# A minibinder against methylmalonyl-CoA epimerase

The target was methylmalonyl-CoA epimerase (MCEE).

Target sequence: MKLHHIGIAVKNIQNSLGDLTQFLSFESTTIPALVTSQKVNVCFLKTNDVYIELIEPAVENSPVSDFVKGGGGFHHLCFEVDDVNAKVSEFRNKGGIIVSPPELTIGWEKLGFENRLASFVYFDNLPVKLIEFISKK

Starting binder: SKEEVKEKIKEKLKKIMRELKKKAKEAGLKGAEDLSSDEEIDEIAEEADPQELLKIAYQVVYLLNKVDKEGAKKFVKELTKLSDALVELDQ

Backbone model:
């Protein structure tokens, strides 16, 4: 299992890029792109083998809209796994809650990435309660 | 039916949001007044399928967890039952 990215929910990607790049250096940044299934615009900031994923609501009724209105910030950890369906089932059997069933990351192709099968799981006993699993390339 | 489960999710989301607004104000956190109203949740529910509405509810529970861990645990259990009901209906 490999850590792929740290998700940070923000009000506005461009403002947060400006703030972050004042103090931090990244190997690359993407332009923002819409991930249709999640109703967010995303921007990836690369640091070696791990990304920071900035997410902002793309529409008023995005799943993250109220989270951002409430201050936003640290949102989720994302791990690459061999089999998303199997991992999600394993976590559900251990008391994890499926927040978002496995679905493709439509929109990542606009960033030059392959679309992945992705799912979000909530586990109240973890320090970071929201975990994303994505398929390998 | 999925419509019956969706209605239960909507009513639960309203309860979670009211609790979040209350606890956020008690904690002195800004942004509480900008959170969705019952009427805005009704509008969202008209356009959302049940799974989308459930995703929104979990985001609000995740936010509630920052100011009321015990309340968040209660609502997670309630949302889990609704999530399980949606899974059963898809089978």
């Amino acid at each position: 299992m490999k850590l792929h990215h740290i998700g940070i929910a923000v009000k506005n990607i461009q403002n947060s890029l400006g703030d972050l790049t004042q103090f931090l250096s990244f190997e690359s940044t993407t332009i923002p792109a819409l991930v249709t299934s999640q109703k967010v615009n995303v921007c990836f900031l690369k640091t070696n083998d791990v990304y920071i994923e900035l997410i902002e609501p793309a529409v008023e009724n995005s799943p993250v809209s109220d989270f951002v209105k409430g201050g936003g910030g640290f949102h989720h950890l994302c791990f690459e796994v061999d089999d998303v369906n199997a991992k999600v089932s394993e976590f559900r059997n251990k008391g994890g809650i499926i927040v978002s069933p496995p679905e493709l990351t439509i929109g990542w192709e606009k960033l030059g990435f392959e679309n992945r099968l992705a799912s979000f799981v909530y586990f109240d006993n973890l320090p970071v309660k929201l975990i994303e699993f994505i398929s390998k390339k | 039916s999925k419509e019956e489960v969706k209605e239960k999710i909507k009513e639960k989301l309203k309860k979670i949001m009211r609790e979040l607004k209350k606890k956020a104000k008690e904690a002195g956190l800004k942004g509480a007044e900008d959170l969705s109203s019952d009427e805005e949740i009704d509008e969202i529910a008209e356009e959302a399928d049940p799974q989308e509405l459930l995703k929104i509810a979990y985001q609000v529970v995740y936010l509630l967890n920052k100011v009321d861990k015990e309340g968040a645990k209660k609502f997670v259990k309630e949302l889990t039952k609704l999530s399980d009901a949606l899974v059963e209906l898809d089978q």

Every structure and outcome here was computed, and none was measured in an experiment.

## Helices 2, 3 and 4 against the target

Let's begin with Val76→Ala in the binder, and its predicted consequence for complex formation: a large loss. On helix 4, valine had rested against the target's Ile97 and Tyr122. With alanine, no reliable arrangement of the complex emerged, suggesting that a lone methyl group was too small to cover this hydrophobic patch.

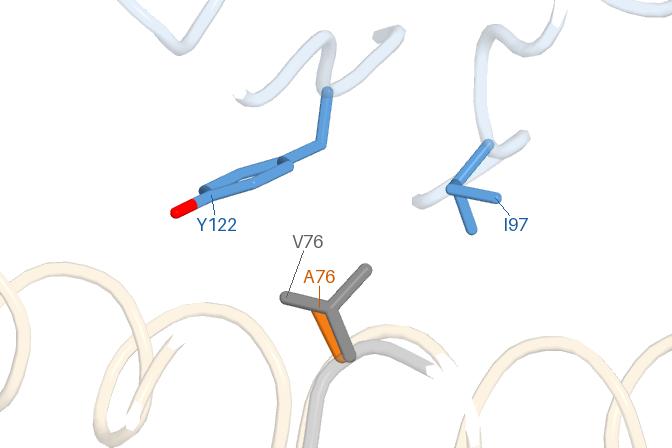
Val76→Ala overlaid on the parent's pose, with the old side chain gray, the new one orange, and target Ile97 and Tyr122 blue. Dashes in these pictures mark polar contacts in a single prediction; some don't hold up in repeat predictions, and the text doesn't count them.

The consequence of Gln51→Phe was essentially preserved binding in the model. At the start of helix 3, the ring met target Pro101, just as glutamine had. It found no additional partner, and the parent sequence stayed unchanged.

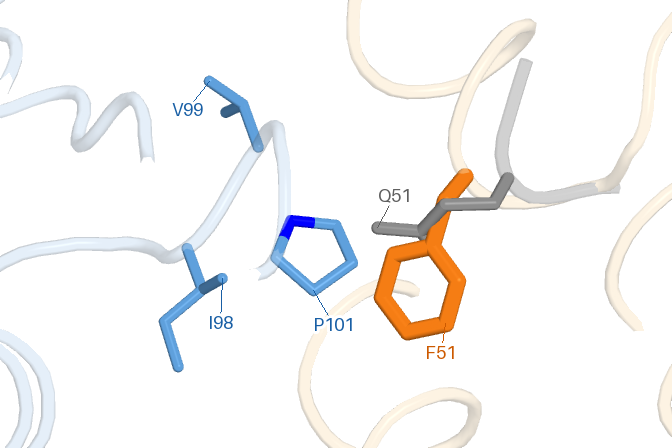
Gln51→Phe beside target Ile98, Val99 and Pro101.

For Ile44→Arg, the predicted binding verdict was much worse. This helix 2 isoleucine had leaned on target Asn61, and the arginine candidate could not be placed with confidence. A long, charged side chain may have fitted poorly against that loop.

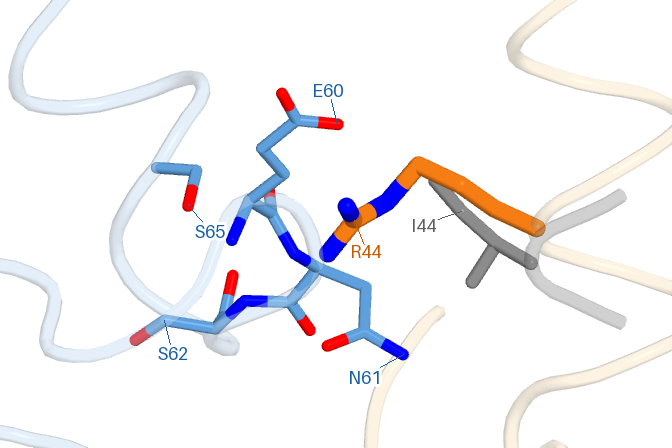
Ile44→Arg overlaid on the parent's pose, near target Glu60, Asn61 and Ser62.

Tyr62→Ile/Lys73→Gln, if tested, was expected to fall far behind the parent sequence. The binder's Tyr62 had nestled among target Phe67, His75, Tyr122 and Lys129, hydrogen-bonding to the His75 backbone, while binder Lys73 had touched target Asp124. No dependable complex emerged, and the two swaps' effects could not be separated.

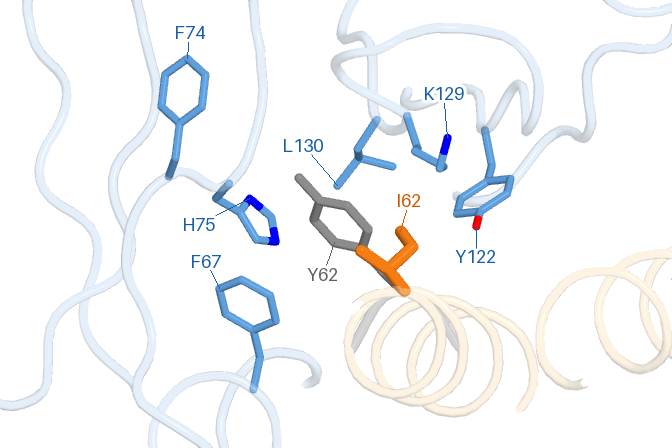
Tyr62→Ile overlaid on the parent's pose, among target Phe67, His75, Tyr122 and Lys129.

## Along the face of helix 3

Next came Lys55→Met, and the computed verdict was neutral. Lysine had touched target Pro63, hydrogen-bonded to Ser100 and formed a salt bridge with Glu103. Methionine gave up those polar links and lay against Pro63, Val99 and Ser100. Added nonpolar contact perhaps offset the loss, but the swap was not kept.

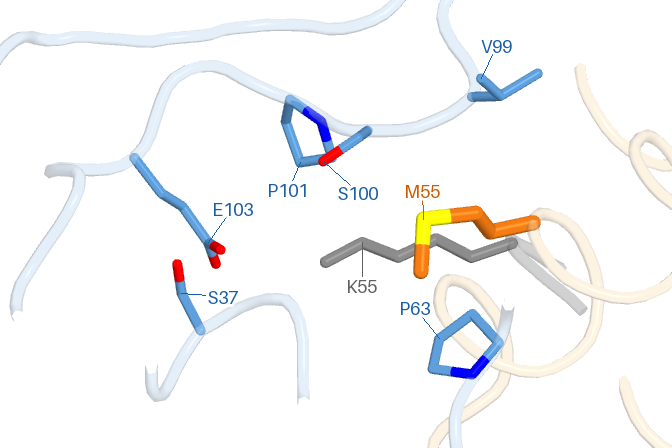
Lys55→Met beside target Pro63, Val99, Ser100 and Glu103.

Leu63→Phe brought a large predicted loss in complex formation. Leucine had fitted against Asp66 and Phe67 on a target helix, whereas phenylalanine left the binder's placement uncertain. Both are hydrophobic, so the likely difficulty was the ring's bulk and shape.

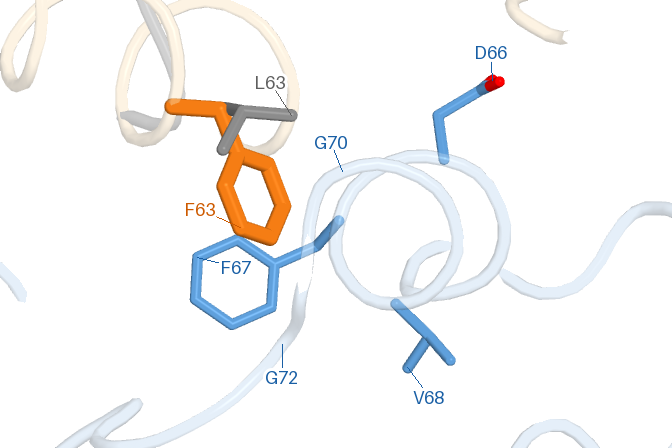
Leu63→Phe overlaid on the parent's pose, near target Asp66, Phe67 and Gly70.

The consequence of Tyr58→Asn/Tyr62→Thr was greatly weakened predicted binding. The binder's Tyr58 had covered target Ile97 and Val99, and its Tyr62 had occupied the site around target Phe67 and Tyr122. With both rings replaced by small polar groups, no convincing complex remained, plausibly because too little hydrophobic surface was buried.

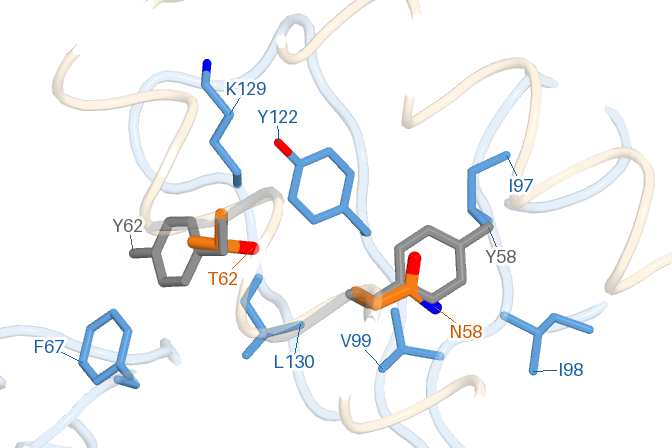
Tyr58→Asn/Tyr62→Thr overlaid on the parent's pose, near target Phe67, Ile97, Val99 and Tyr122.

What about Tyr62→Arg alone? Modeled binding worsened sharply, and again the binder had no trustworthy placement. This candidate isolated position 62, suggesting that a charged group was a poor substitute for tyrosine among the target's aromatic rings.

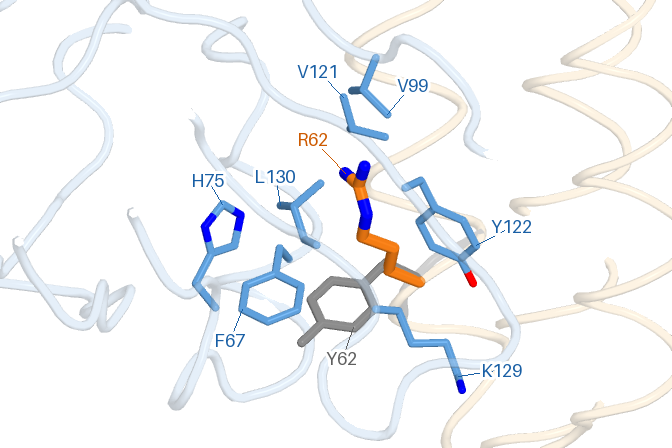
Tyr62→Arg overlaid on the parent's pose, among target Phe67, His75, Tyr122 and Lys129.

Gln51→Trp was predicted to come out far ahead, and this candidate became the parent sequence. Where glutamine had reached only target Pro101, tryptophan spread across Ile98, Val99 and Pro101. Nearby, binder Lys55 lost its salt bridge to target Glu103. Recall that phenylalanine had made little difference here: the advantage probably came from the greater reach of tryptophan's double ring.

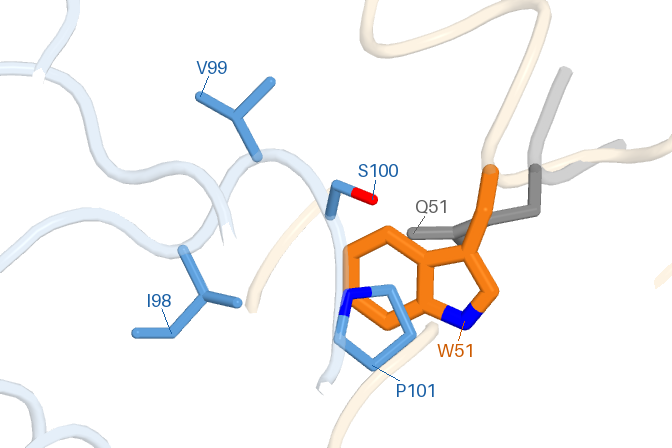
Gln51→Trp beside target Ile98, Val99 and Pro101.

On that background came Leu54→Tyr/Leu63→Trp, and the computed verdict was a large loss. Binder position 54 went from grazing target Ile98 and Val99 to resting on Val99, while position 63 kept its current target partners, Phe67 and Gly70. Those contacts hardly explained the drop. Excess bulk at 63 would fit the earlier phenylalanine result, although either swap could have contributed.

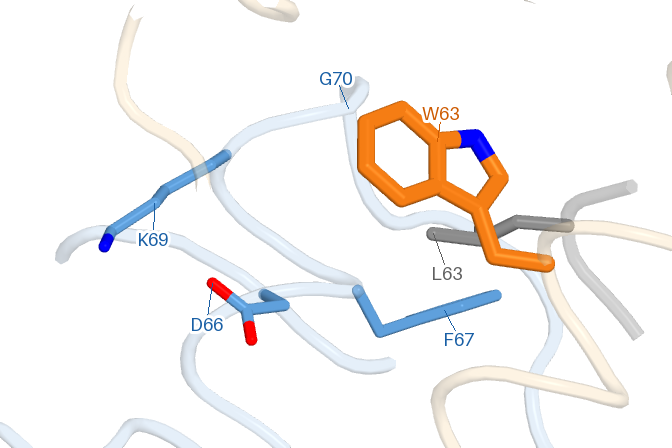
Leu63→Trp beside target Asp66, Phe67, Lys69 and Gly70.

For Lys66→Glu, the predicted effect on complex formation was a loss. The binder's lysine had only brushed target Gly72, and glutamate found no lasting partner. The charge reversal may have mattered, but so faint a contact left the cause unclear.

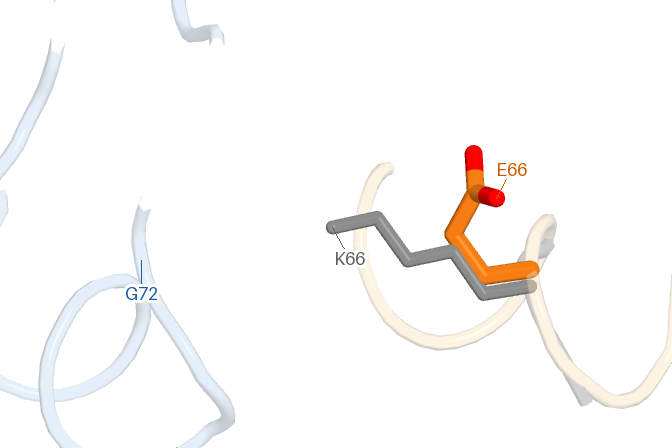
Lys66→Glu near target Gly72.

Gly31→Lys/Trp51→Asn resulted in much weaker modeled binding. Asparagine held none of tryptophan's contacts with target Ile98, Val99 and Pro101. Meanwhile, in a binder loop where glycine had skimmed target Lys69, the new lysine brought a positive charge close to target Lys11. Lost packing and repulsion were both plausible causes.

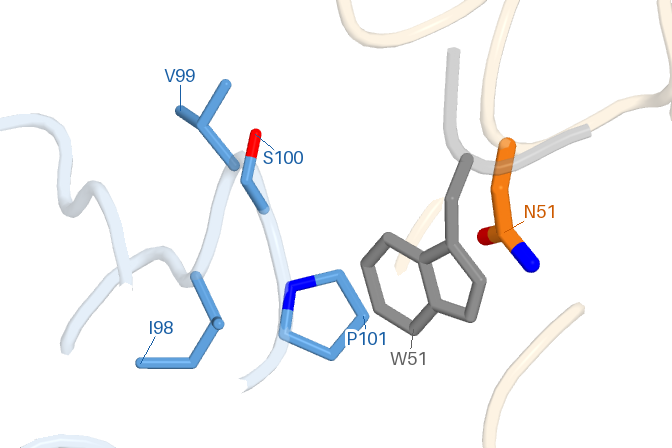
Trp51→Asn beside target Ile98, Val99 and Pro101.

## The target's Pro63 loop and Ile98 strand

With Ile56→His, predicted binding improved, and the swap joined Trp51 in the parent sequence. On helix 3, isoleucine had touched only target Pro63. Histidine lay along Asn61, Ser62 and Pro63 and hydrogen-bonded to the Asn61 backbone. A flat ring with polar nitrogens apparently suited a loop offering both a proline surface and an available backbone group.

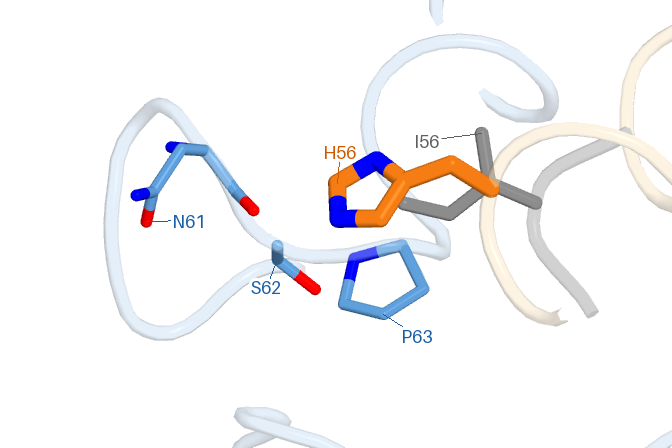
Ile56→His beside target Asn61, Ser62 and Pro63.

Ser83→Ile was expected to trail this parent sequence. From helix 4, serine had hydrogen-bonded to the backbone of target Ile98. Isoleucine, having no hydroxyl, made only glancing contact with Ile97 and Ile98, and binder Trp51 also lost its hold on target Ile98 and Val99. The small polar group seemed more useful here than extra hydrophobic bulk.

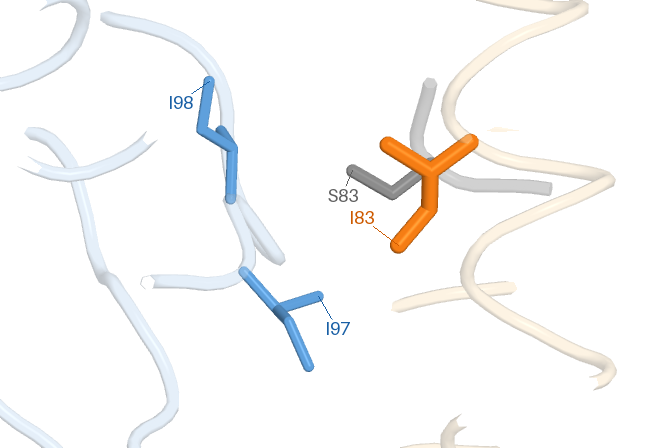
Ser83→Ile beside target Ile97 and Ile98.

Then came Glu52→Ser/Lys55→Thr on helix 3, with a large loss as the computed verdict. The binder gave up salt bridges to target Lys39 and Glu103, along with a hydrogen bond to the Ser37 backbone. Serine scarcely reached target Pro63, although threonine touched it and bonded to the Val99 backbone. Methionine's earlier tolerance at 55 cast some suspicion on the Glu52 swap, but no candidate isolated it.

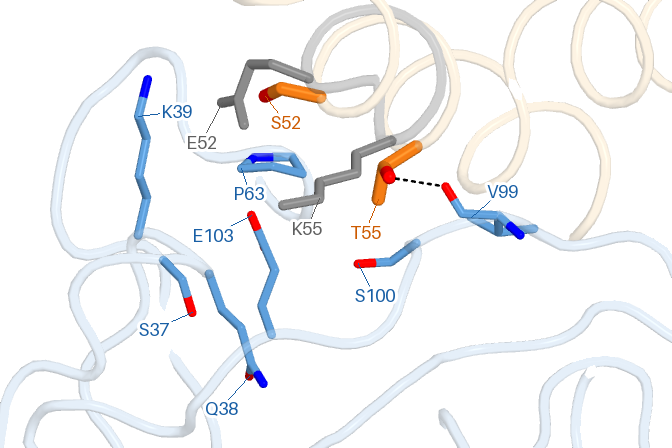
Glu52→Ser/Lys55→Thr near target Ser37, Lys39, Pro63, Val99 and Glu103.

His56→Asn meant a large loss for predicted complex formation. Asparagine only skimmed target Asn61, Ser62 and Pro63, and histidine's backbone hydrogen bond disappeared. Polarity alone was evidently insufficient, and the ring's reach and packing surface probably mattered too.

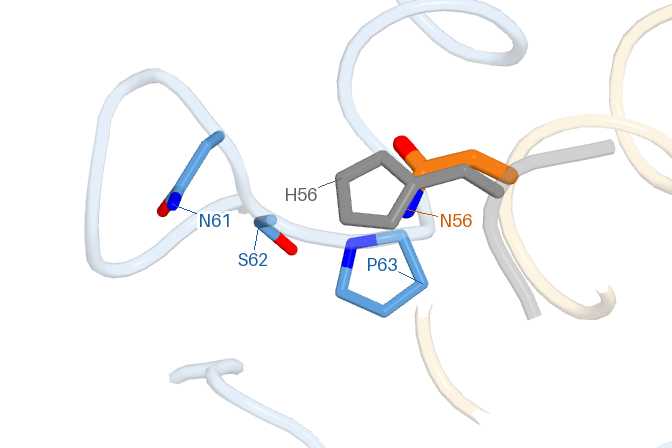
His56→Asn beside target Asn61, Ser62 and Pro63.

## Around the target's Phe67 and Tyr122

Tyr58→Phe left modeled binding about the same. Tyrosine had by now been lying against target Val99 and Leu130, while phenylalanine met Ile97, Val99 and Tyr122. The hydroxyl appeared dispensable on this largely nonpolar surface, and the parent sequence stayed as it was.

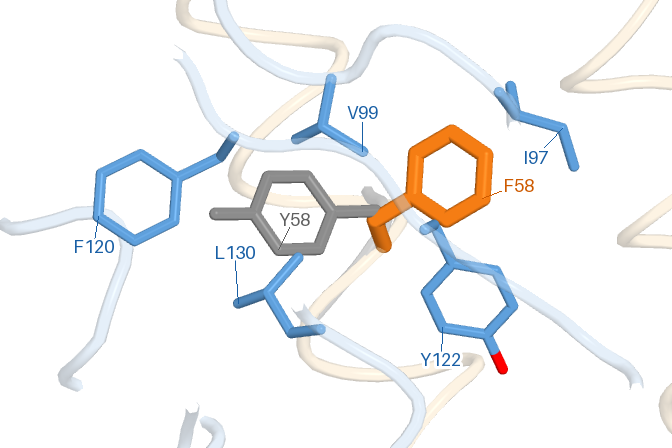
Tyr58→Phe among target Ile97, Val99, Tyr122 and Leu130.

Tyr62→Arg returned, now in a binder carrying Trp51 and His56, and predicted binding worsened. Arginine kept contact with target Phe67, His75 and Tyr122 and hydrogen-bonded to both the backbone and side chain of His75, but it lost Lys129 and Leu130. The added bond presumably failed to repay the cost of partly burying a charge.

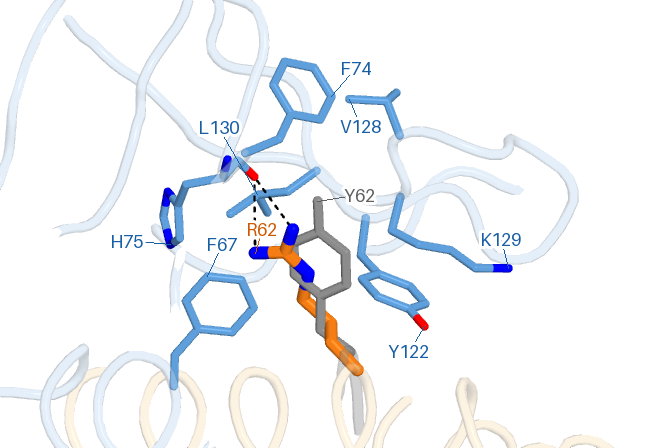
Tyr62→Arg among target Phe67, His75, Tyr122, Lys129 and Leu130.

Tyr58→Phe/Tyr62→Met, if tested, was expected to come out ahead of the parent sequence, and both swaps were kept. Phenylalanine again covered target Ile97, Val99 and Tyr122. Methionine gave up tyrosine's contacts with target His75 and Lys129 but stayed against Phe67, Tyr122 and Leu130, while binder Val61 and Asn65 gained contacts with that same Tyr122. Since Tyr58→Phe alone had been neutral, methionine seemed to make the difference, at least in this pairing, perhaps because its flexible, uncharged chain let its neighbors settle closer.

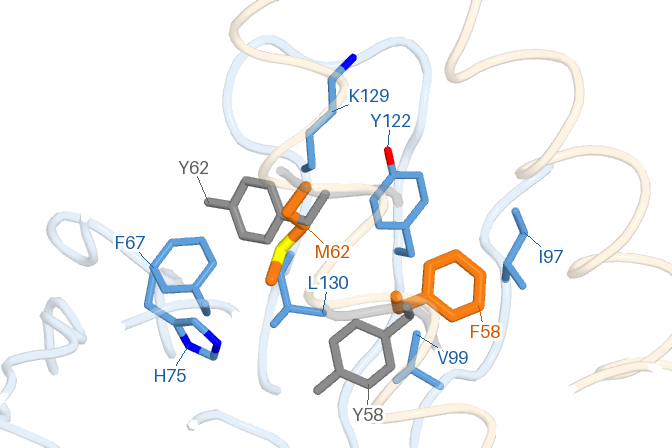
Tyr58→Phe/Tyr62→Met among target Phe67, Ile97, Val99, Tyr122 and Leu130.

## The whole interface

That candidate was the best overall. It carried Gln51→Trp/Ile56→His/Tyr58→Phe/Tyr62→Met and ranked far above the starting binder, with a confidently predicted interface.

Final binder: SKEEVKEKIKEKLKKIMRELKKKAKEAGLKGAEDLSSDEEIDEIAEEADPWELLKHAFQVVMLLNKVDKEGAKKFVKELTKLSDALVELDQ

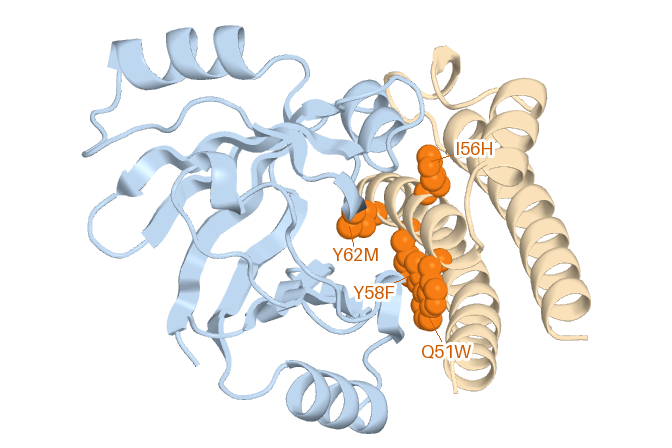
The final complex, with the target pale blue, the binder pale orange and the side chains that differ from the start as orange spheres.

So what did this target want from a binder? The predictions favored an interface carried by helix 3, with a broad aromatic at 51 spanning target Ile98, Val99 and Pro101, and a hydrogen-bonding ring at 56 against the Asn61 loop. Either tyrosine or phenylalanine served at 58, and alongside phenylalanine, a flexible methionine was preferred at 62, between target Phe67 and Tyr122.

Around that core, they favored keeping the binder's nonpolar Ile44, Leu63 and Val76, its Ser83 for a hydrogen bond to the target backbone, and possibly its Glu52 opposite target Lys39. They argued against arginine at binder positions 44 and 62, glutamate at 66, bulky rings at 63, and smaller replacements such as asparagine at 56 or alanine at 76.